Researcher: The target is a thioredoxin-like fold domain-containing protein from Nitratifractor.

Its sequence is: MKKFFALLFLASSLLFAGGSESNTTAATPEKSEGIVKFSKTIPYTGRPIMLIFDSHTCPYCDKMKRELNEDPTLNRIAQDFDIYRIPRDDQFAYTVLGVPTTTQNLQMLYKVKVTPYVVLLNPKGKTMWKLPGYVKPYVLGKIMEFVEGVDKGTYKKEQWKEYLRKNGII

The starting minibinder is: QFFDDESIARLYNRMRREVRERRGDDDDSDEIDQIINAFLISLIQQGGNEETFDAFLRFLINFFDD

Here is the predicted structure of the unmutated complex.
Amino acid sequence: MKKFFALLFLASSLLFAGGSESNTTAATPEKSEGIVKFSKTIPYTGRPIMLIFDSHTCPYCDKMKRELNEDPTLNRIAQDFDIYRIPRDDQFAYTVLGVPTTTQNLQMLYKVKVTPYVVLLNPKGKTMWKLPGYVKPYVLGKIMEFVEGVDKGTYKKEQWKEYLRKNGII
Amino acid sequence: QFFDDESIARLYNRMRREVRERRGDDDDSDEIDQIINAFLISLIQQGGNEETFDAFLRFLINFFDD
């Protein structure tokens, strides 16, 4: 009994000391939810970019992020994108395409008022689509394919209504 | 220093002019000014330099380009 109490106190002390190493690893917040990344640096890579404005309590945000990973058709399309979450209920400093900025400035820039809120950028950072609210995997995938197609010269940006109608979305 | 008051004013006016040339009108001039001011403040607070200002100008041109 007394030896167990002494070991438990020493183990408790070691656990407190050891926690700092785990916290140090967690303090470099390059967390990913599969294909959806969190990063304070969003660089040019030659790929189109998807920004997902989410929050810590947003079931439809969680659903969208899960579907980007688990819906086979959507996931295949999404592999062509650099995908980042931007939590609007936190204030972070970012570097977006070489521009130092903040969570608040990004929300102001894209007029984010609801979550999930998706912004699709071409490889040069031009806004191709702003999508407030949740949409099902088929709809999201078709919009992402359209944005890729415009970037590759397959479509003109002005053809978005015809494209959505042809695919049964509107 | 690159961020003295005169240099900031020149950058602000240059950025505002470039955005207006891309838009072709000024019906959102308060919004444009709000964006430029907010981003310049963040850039200065984060230790911006000529490279980051050029990146911001390029970003603005792409953002407001129709």

Modeller: All structures and binding changes here are computed from predicted interfaces, not measured.

Researcher: If the binder takes Phe39Tyr and Gln46Arg, does binding suffer?

Modeller: Yes, predicted binding suffers badly. In the parent sequence, Phe39 rests against target Val99, Thr101, Asn105, Met108 and Leu109, while Gln46 touches target Pro100 and hydrogen-bonds to the Thr101 backbone. This design has no reliable pose. Burying a hydroxyl may be costly, but the mutations' effects can't be separated.

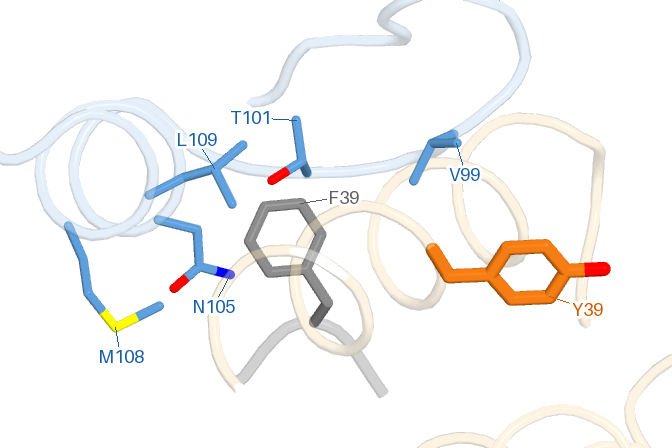
Phe39Tyr on the parent pose, with the old side chain gray, the new one orange, and target Val99, Thr101, Asn105, Met108 and Leu109 blue. Throughout, dashed lines are the polar contacts of just the one model drawn; the text goes by what most predictions agree on, which may be fewer bonds.

Researcher: What is the expected outcome of Ile35Phe with Thr52Asn?

Modeller: Probably much diminished binding. Binder Ile35 normally meets target Met108 and Leu109, and binder Thr52 meets target Pro100. A bulky ring or a more polar amide might fit these nonpolar spots poorly, but the new placement is uncertain.

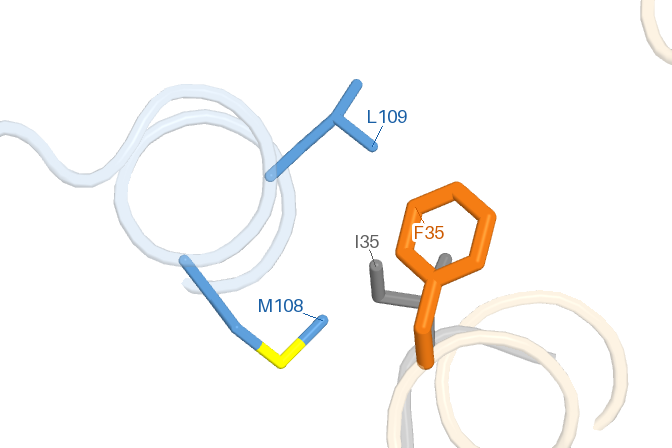
Ile35Phe on the parent pose, beside target Met108 and Leu109.

Researcher: Gln1Ser would impair recognition of the target. True?

Modeller: Not true; predicted recognition stays about steady. Neither residue makes lasting target contact from the binder's tip, and the parent sequence keeps Gln1.

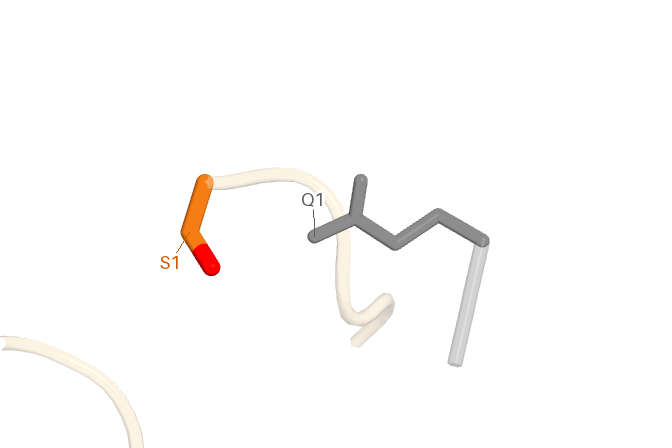
Gln1Ser, with no target residue close enough to show.

Researcher: What would you anticipate from Glu31Ile with Asp65Tyr?

Modeller: A steep predicted decline, with no dependable pose. Isoleucine cannot keep binder Glu31's salt bridge to target Lys111, while binder Asp65 only grazes target Lys126. Removing negative charges near lysines may hurt, though either mutation could be responsible.

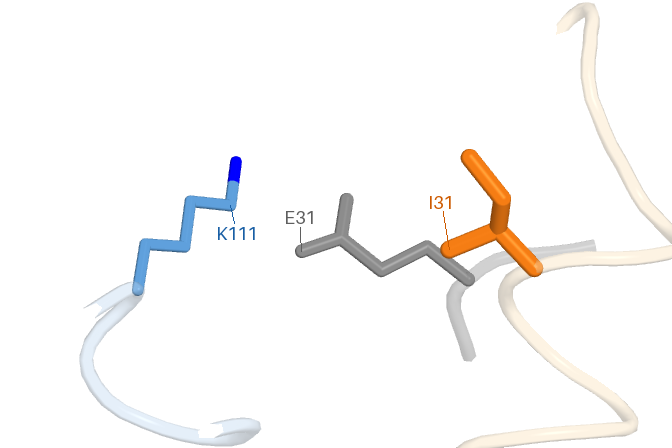
Glu31Ile on the parent pose, beside target Lys111.

Researcher: Weaker or stronger: the binder with Phe56Leu?

Modeller: Much stronger in the prediction, so Leu56 joins the parent sequence. Both side chains reach target Val99 from helix 3. Binder Phe59 now also touches target Leu97, while binder Phe39 and Leu43 lose target Val99 and Pro100, respectively. The smaller leucine may let the helix settle better while keeping the contact hydrophobic.

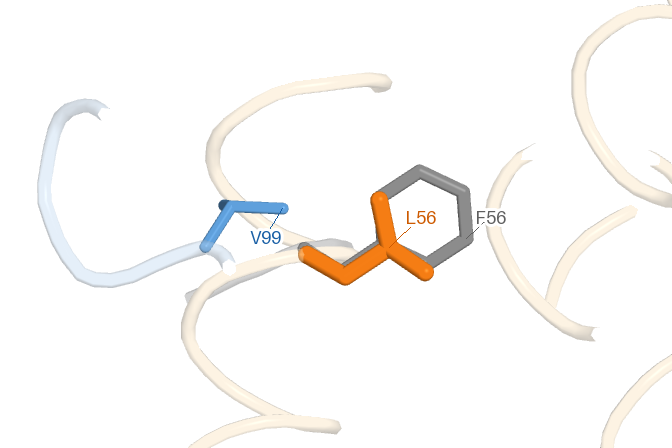
Phe56Leu beside target Val99.

Researcher: Is Asp66Ala bad news for binding?

Modeller: Neither good nor bad, as modelled. The binder's terminal Asp66 forms salt bridges with target Lys126 and Lys157, and alanine holds no stable contact. Those bridges apparently add little, perhaps because chain ends are mobile. Asp66 stays.

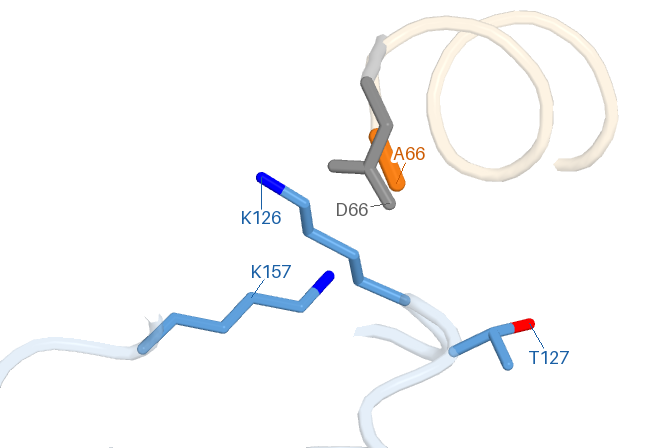
Asp66Ala near target Lys126, Thr127 and Lys157.

Researcher: With Phe63Trp, would binding suffer?

Modeller: Yes, predicted binding suffers greatly. Tryptophan keeps phenylalanine's contacts with target Leu109 and Tyr110 and adds a hydrogen bond to the Leu109 backbone. Binder Phe59 also gains target Val96, and binder Asn62 gains target Lys126. These added contacts don't explain the decline.

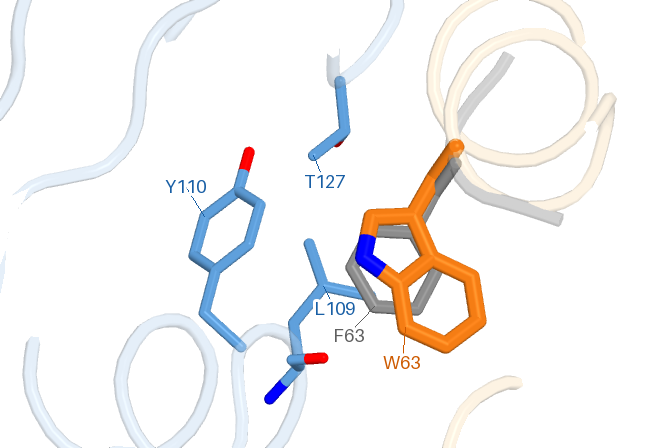
Phe63Trp on the new pose, near target Leu109, Tyr110 and Thr127.

Researcher: What outcome is expected from Ile35Tyr?

Modeller: Probably diminished binding. Tyrosine lies against target Met108 and Leu109 just as isoleucine does. With the same partners retained, I infer that this patch prefers a compact, branched hydrocarbon.

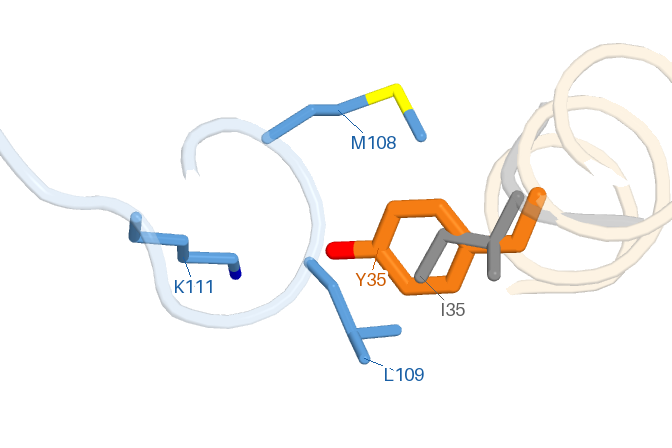
Ile35Tyr near target Met108, Leu109 and Lys111.

Researcher: Ile35Met with Phe39Leu would impair recognition. True?

Modeller: True, predicted recognition is severely impaired, and no clear pose emerges. The original helix 2 residues share target Met108 and Leu109, with binder Phe39 also reaching target Thr101 and Asn105. Both replacements are hydrophobic, which suggests that shape matters at one or both positions.

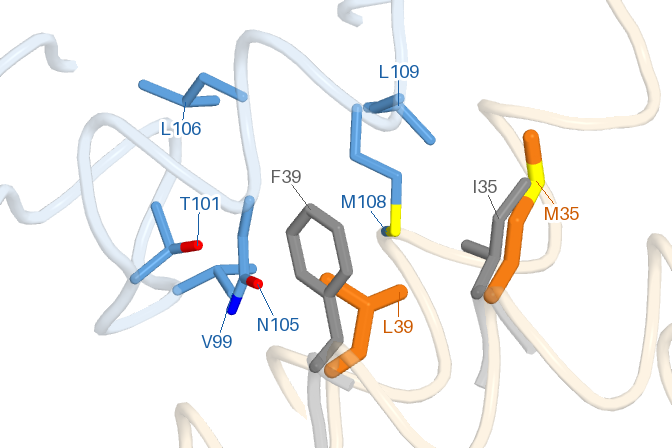
Phe39Leu and Ile35Met on the parent pose, near target Thr101, Asn105, Met108 and Leu109.

Researcher: What do you anticipate from Glu31Met with Ala55Leu?

Modeller: A large predicted decline, leaving the placement unresolved. Methionine cannot replace glutamate's salt bridge to target Lys111. Binder Ala55 sits against target Gly98, where leucine may lack room. Either could account for the loss.

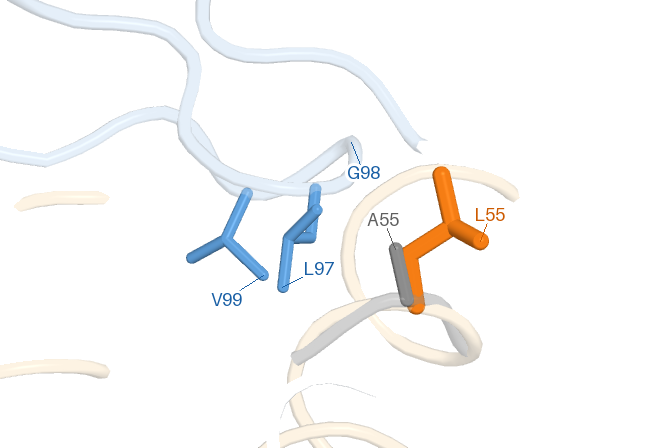
Ala55Leu on the parent pose, near target Leu97, Gly98 and Val99.

Researcher: Weaker or stronger with Gln46Arg and Phe63Asn?

Modeller: Stronger, as predicted, and both enter the parent sequence. Binder Arg46 keeps glutamine's contacts with target Pro100 and the Thr101 backbone, and its longer, donor-rich side chain adds hydrogen bonds to target Thr95 and the Tyr94 backbone. Binder Asn63 gives up target Tyr110, keeps Leu109 and hydrogen-bonds to Thr127.

The binder also shifts: its Phe59 gains target Val96 and Leu106, its Asn62 gains target Gly125, and its Phe39 loses target Met108. The new bonds and packing may all help, so neither mutation gets sole credit.

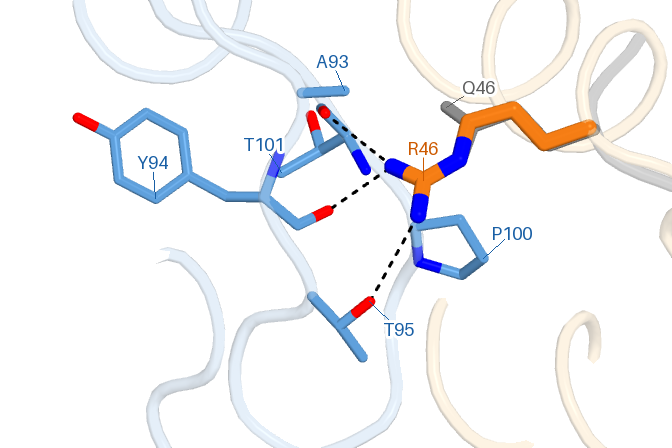
Gln46Arg on the new pose, near target Ala93, Tyr94, Thr95, Pro100 and Thr101.

Researcher: Would binding suffer with Ile35Asn?

Modeller: Yes, heavily, according to the prediction, which gives no trustworthy pose. Isoleucine covers target Met108 and Leu109, and a polar amide there would probably shed water without finding hydrogen-bond partners.

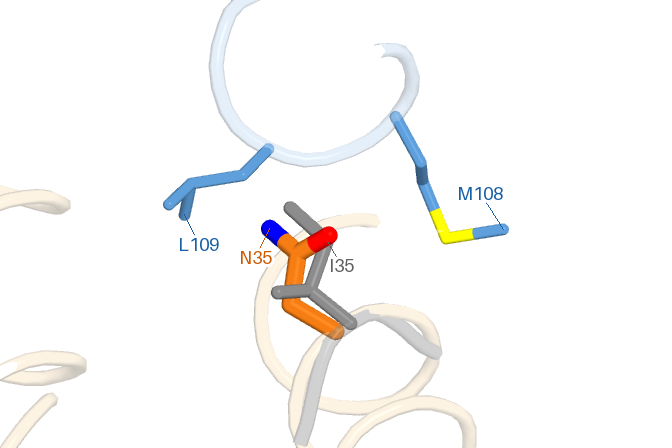
Ile35Asn on the parent pose, beside target Met108 and Leu109.

Researcher: What is the expected result of Asn37Ile?

Modeller: Probably far weaker binding. Binder Asn37, on helix 2, has no persistent target contact, yet the isoleucine design cannot be placed reliably. The contacts offer no explanation.

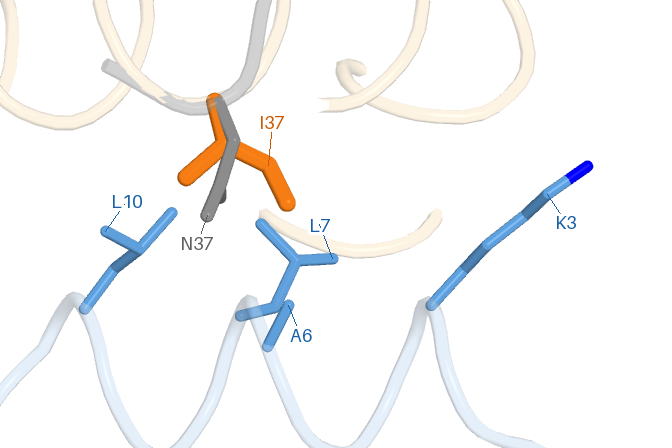
Asn37Ile on the parent pose, with target Lys3, Ala6, Leu7 and Leu10.

Researcher: Asn62His would impair recognition. True?

Modeller: True, modelled recognition is impaired. Histidine preserves asparagine's hydrogen bonds to the backbone of target Lys124 and Thr127 and its packing against Gly125 and Lys126, and it also leans on Lys124. However, binder Asp65 loses its salt bridge and backbone hydrogen bond to target Lys126. The ring may disturb the neighbouring fit.

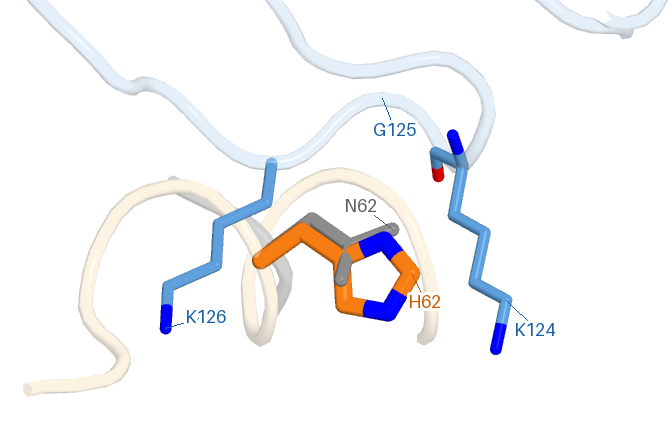
Asn62His beside target Lys124, Gly125 and Lys126.

Researcher: What would you anticipate with Phe39Arg?

Modeller: A sharp fall in predicted binding, with no settled pose. Phenylalanine lies over target Thr101, Asn105 and Leu109. This uncharged surface likely suits a nonpolar ring better than a flexible, charged side chain.

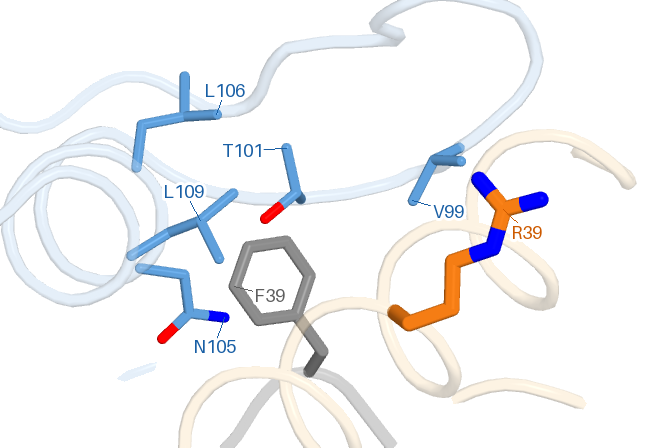
Phe39Arg on the parent pose, near target Val99, Thr101, Asn105, Leu106 and Leu109.

Researcher: Weaker or stronger: the binder with Asn62Gln?

Modeller: Much weaker, as computed. Glutamine still touches target Gly125 and Lys126, but the pose moves and the hydrogen bonds to target Lys124 and Thr127 disappear. Binder Asp65 also loses its backbone bond to target Lys126. The amide is the same, so this loop seems to favor asparagine's shorter reach.

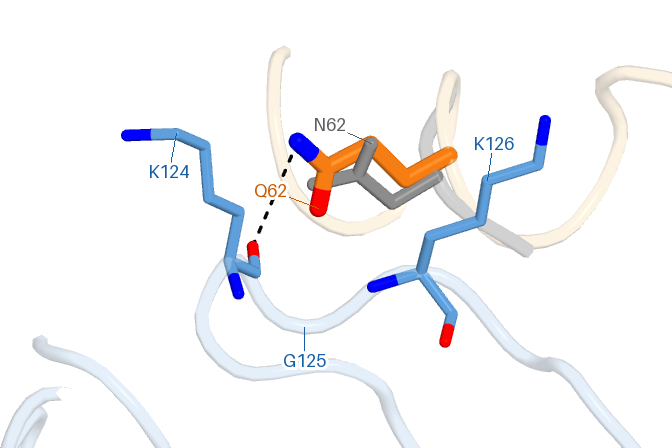
Asn62Gln beside target Lys124, Gly125 and Lys126.

Researcher: Is Phe59Ile bad news for binding?

Modeller: Yes, very bad news in the prediction. From helix 3, phenylalanine spans target Val96, Leu97, Val99, Leu106 and Leu109. The smaller isoleucine probably cannot fill that broad hydrophobic patch, though its own pose is uncertain.

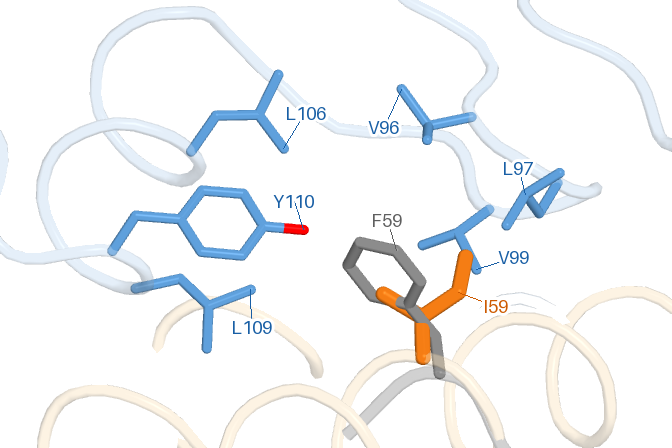
Phe59Ile on the parent pose, among target Val96, Leu97, Val99, Leu106, Leu109 and Tyr110.

Researcher: If Leu56Gln and Arg58Pro are made together, does binding suffer?

Modeller: Yes, predicted binding drops steeply, without a credible pose. Binder Leu56 contacts target Val99, while binder Arg58 just brushes target Tyr44. Glutamine would make a hydrophobic contact polar, and proline could disrupt helix 3; either or both may matter.

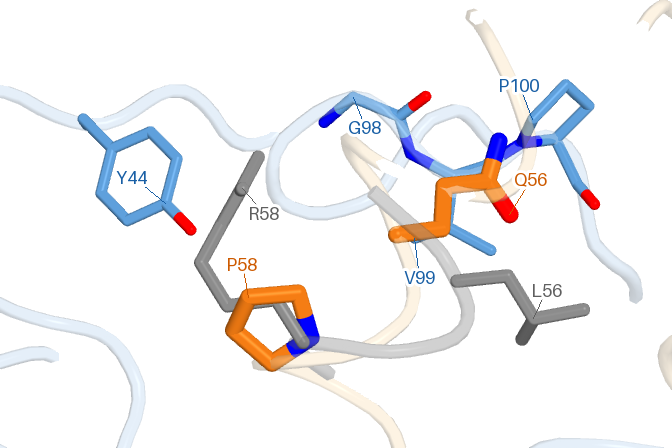
Leu56Gln and Arg58Pro on the parent pose, near target Tyr44, Gly98, Val99 and Pro100.

Researcher: What is the expected outcome of Arg22Ala?

Modeller: Probably improved binding, and Ala22 joins the parent sequence. Neither side chain at this helix 1 position steadily contacts the target. The pose adjusts and binder Asp65 loses its backbone hydrogen bond to target Lys126, which leaves the gain unexplained.

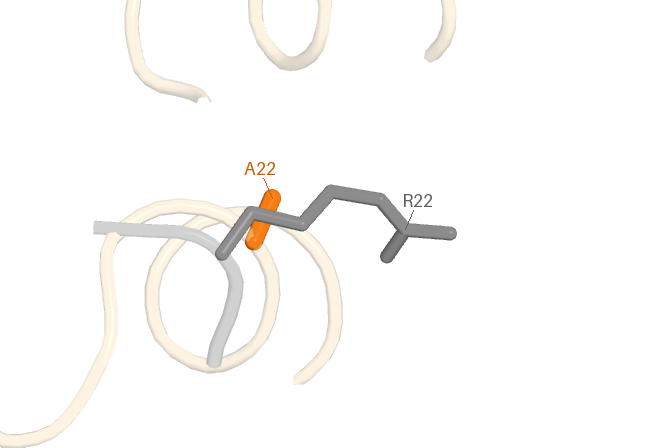
Arg22Ala, with no target residue near enough to appear.

Researcher: Which design is best overall?

Modeller: The one carrying Arg22Ala, Gln46Arg, Phe56Leu and Phe63Asn. It is predicted to bind far better than the start, with a confidently modelled interface.

Its sequence is: QFFDDESIARLYNRMRREVREARGDDDDSDEIDQIINAFLISLIQRGGNEETFDALLRFLINNFDD

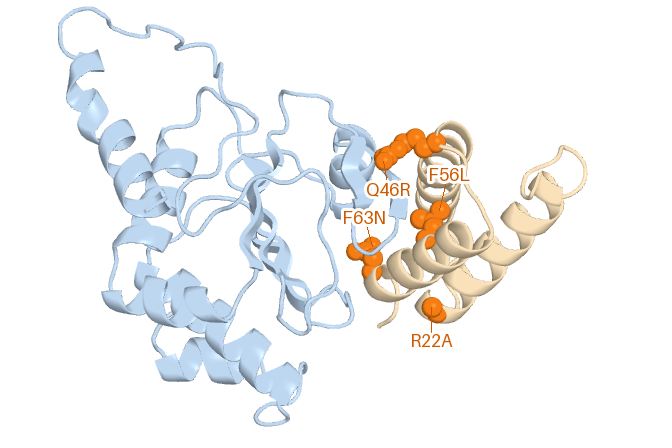
The final complex, with the target pale blue, the binder pale orange and the mutated side chains as orange spheres.

Researcher: What does this target want from a binder?

Modeller: The predictions favor a closely fitted hydrophobic centre: branched Ile35 against target Met108 and Leu109, aromatic Phe39 over target Thr101, Asn105 and Leu109, modest-sized Leu56 on target Val99, and aromatic Phe59 across the target's valines and leucines.

Around it, they favor a short amide at binder position 62, bonding to the backbone of the target's Lys124 loop. Binder Arg46 and Asn63 are favored as a pair, hydrogen-bonding to the target's strands and Thr127, respectively. Acidic Glu31 facing target Lys111 and small Ala55 facing target Gly98 look worth keeping, though neither is changed alone.

They disfavor polar or aromatic replacements at binder position 35, arginine at 39, isoleucine at 37 or 59, larger side chains at 62 and tryptophan at 63. Extra contacts alone do not guarantee better predicted binding.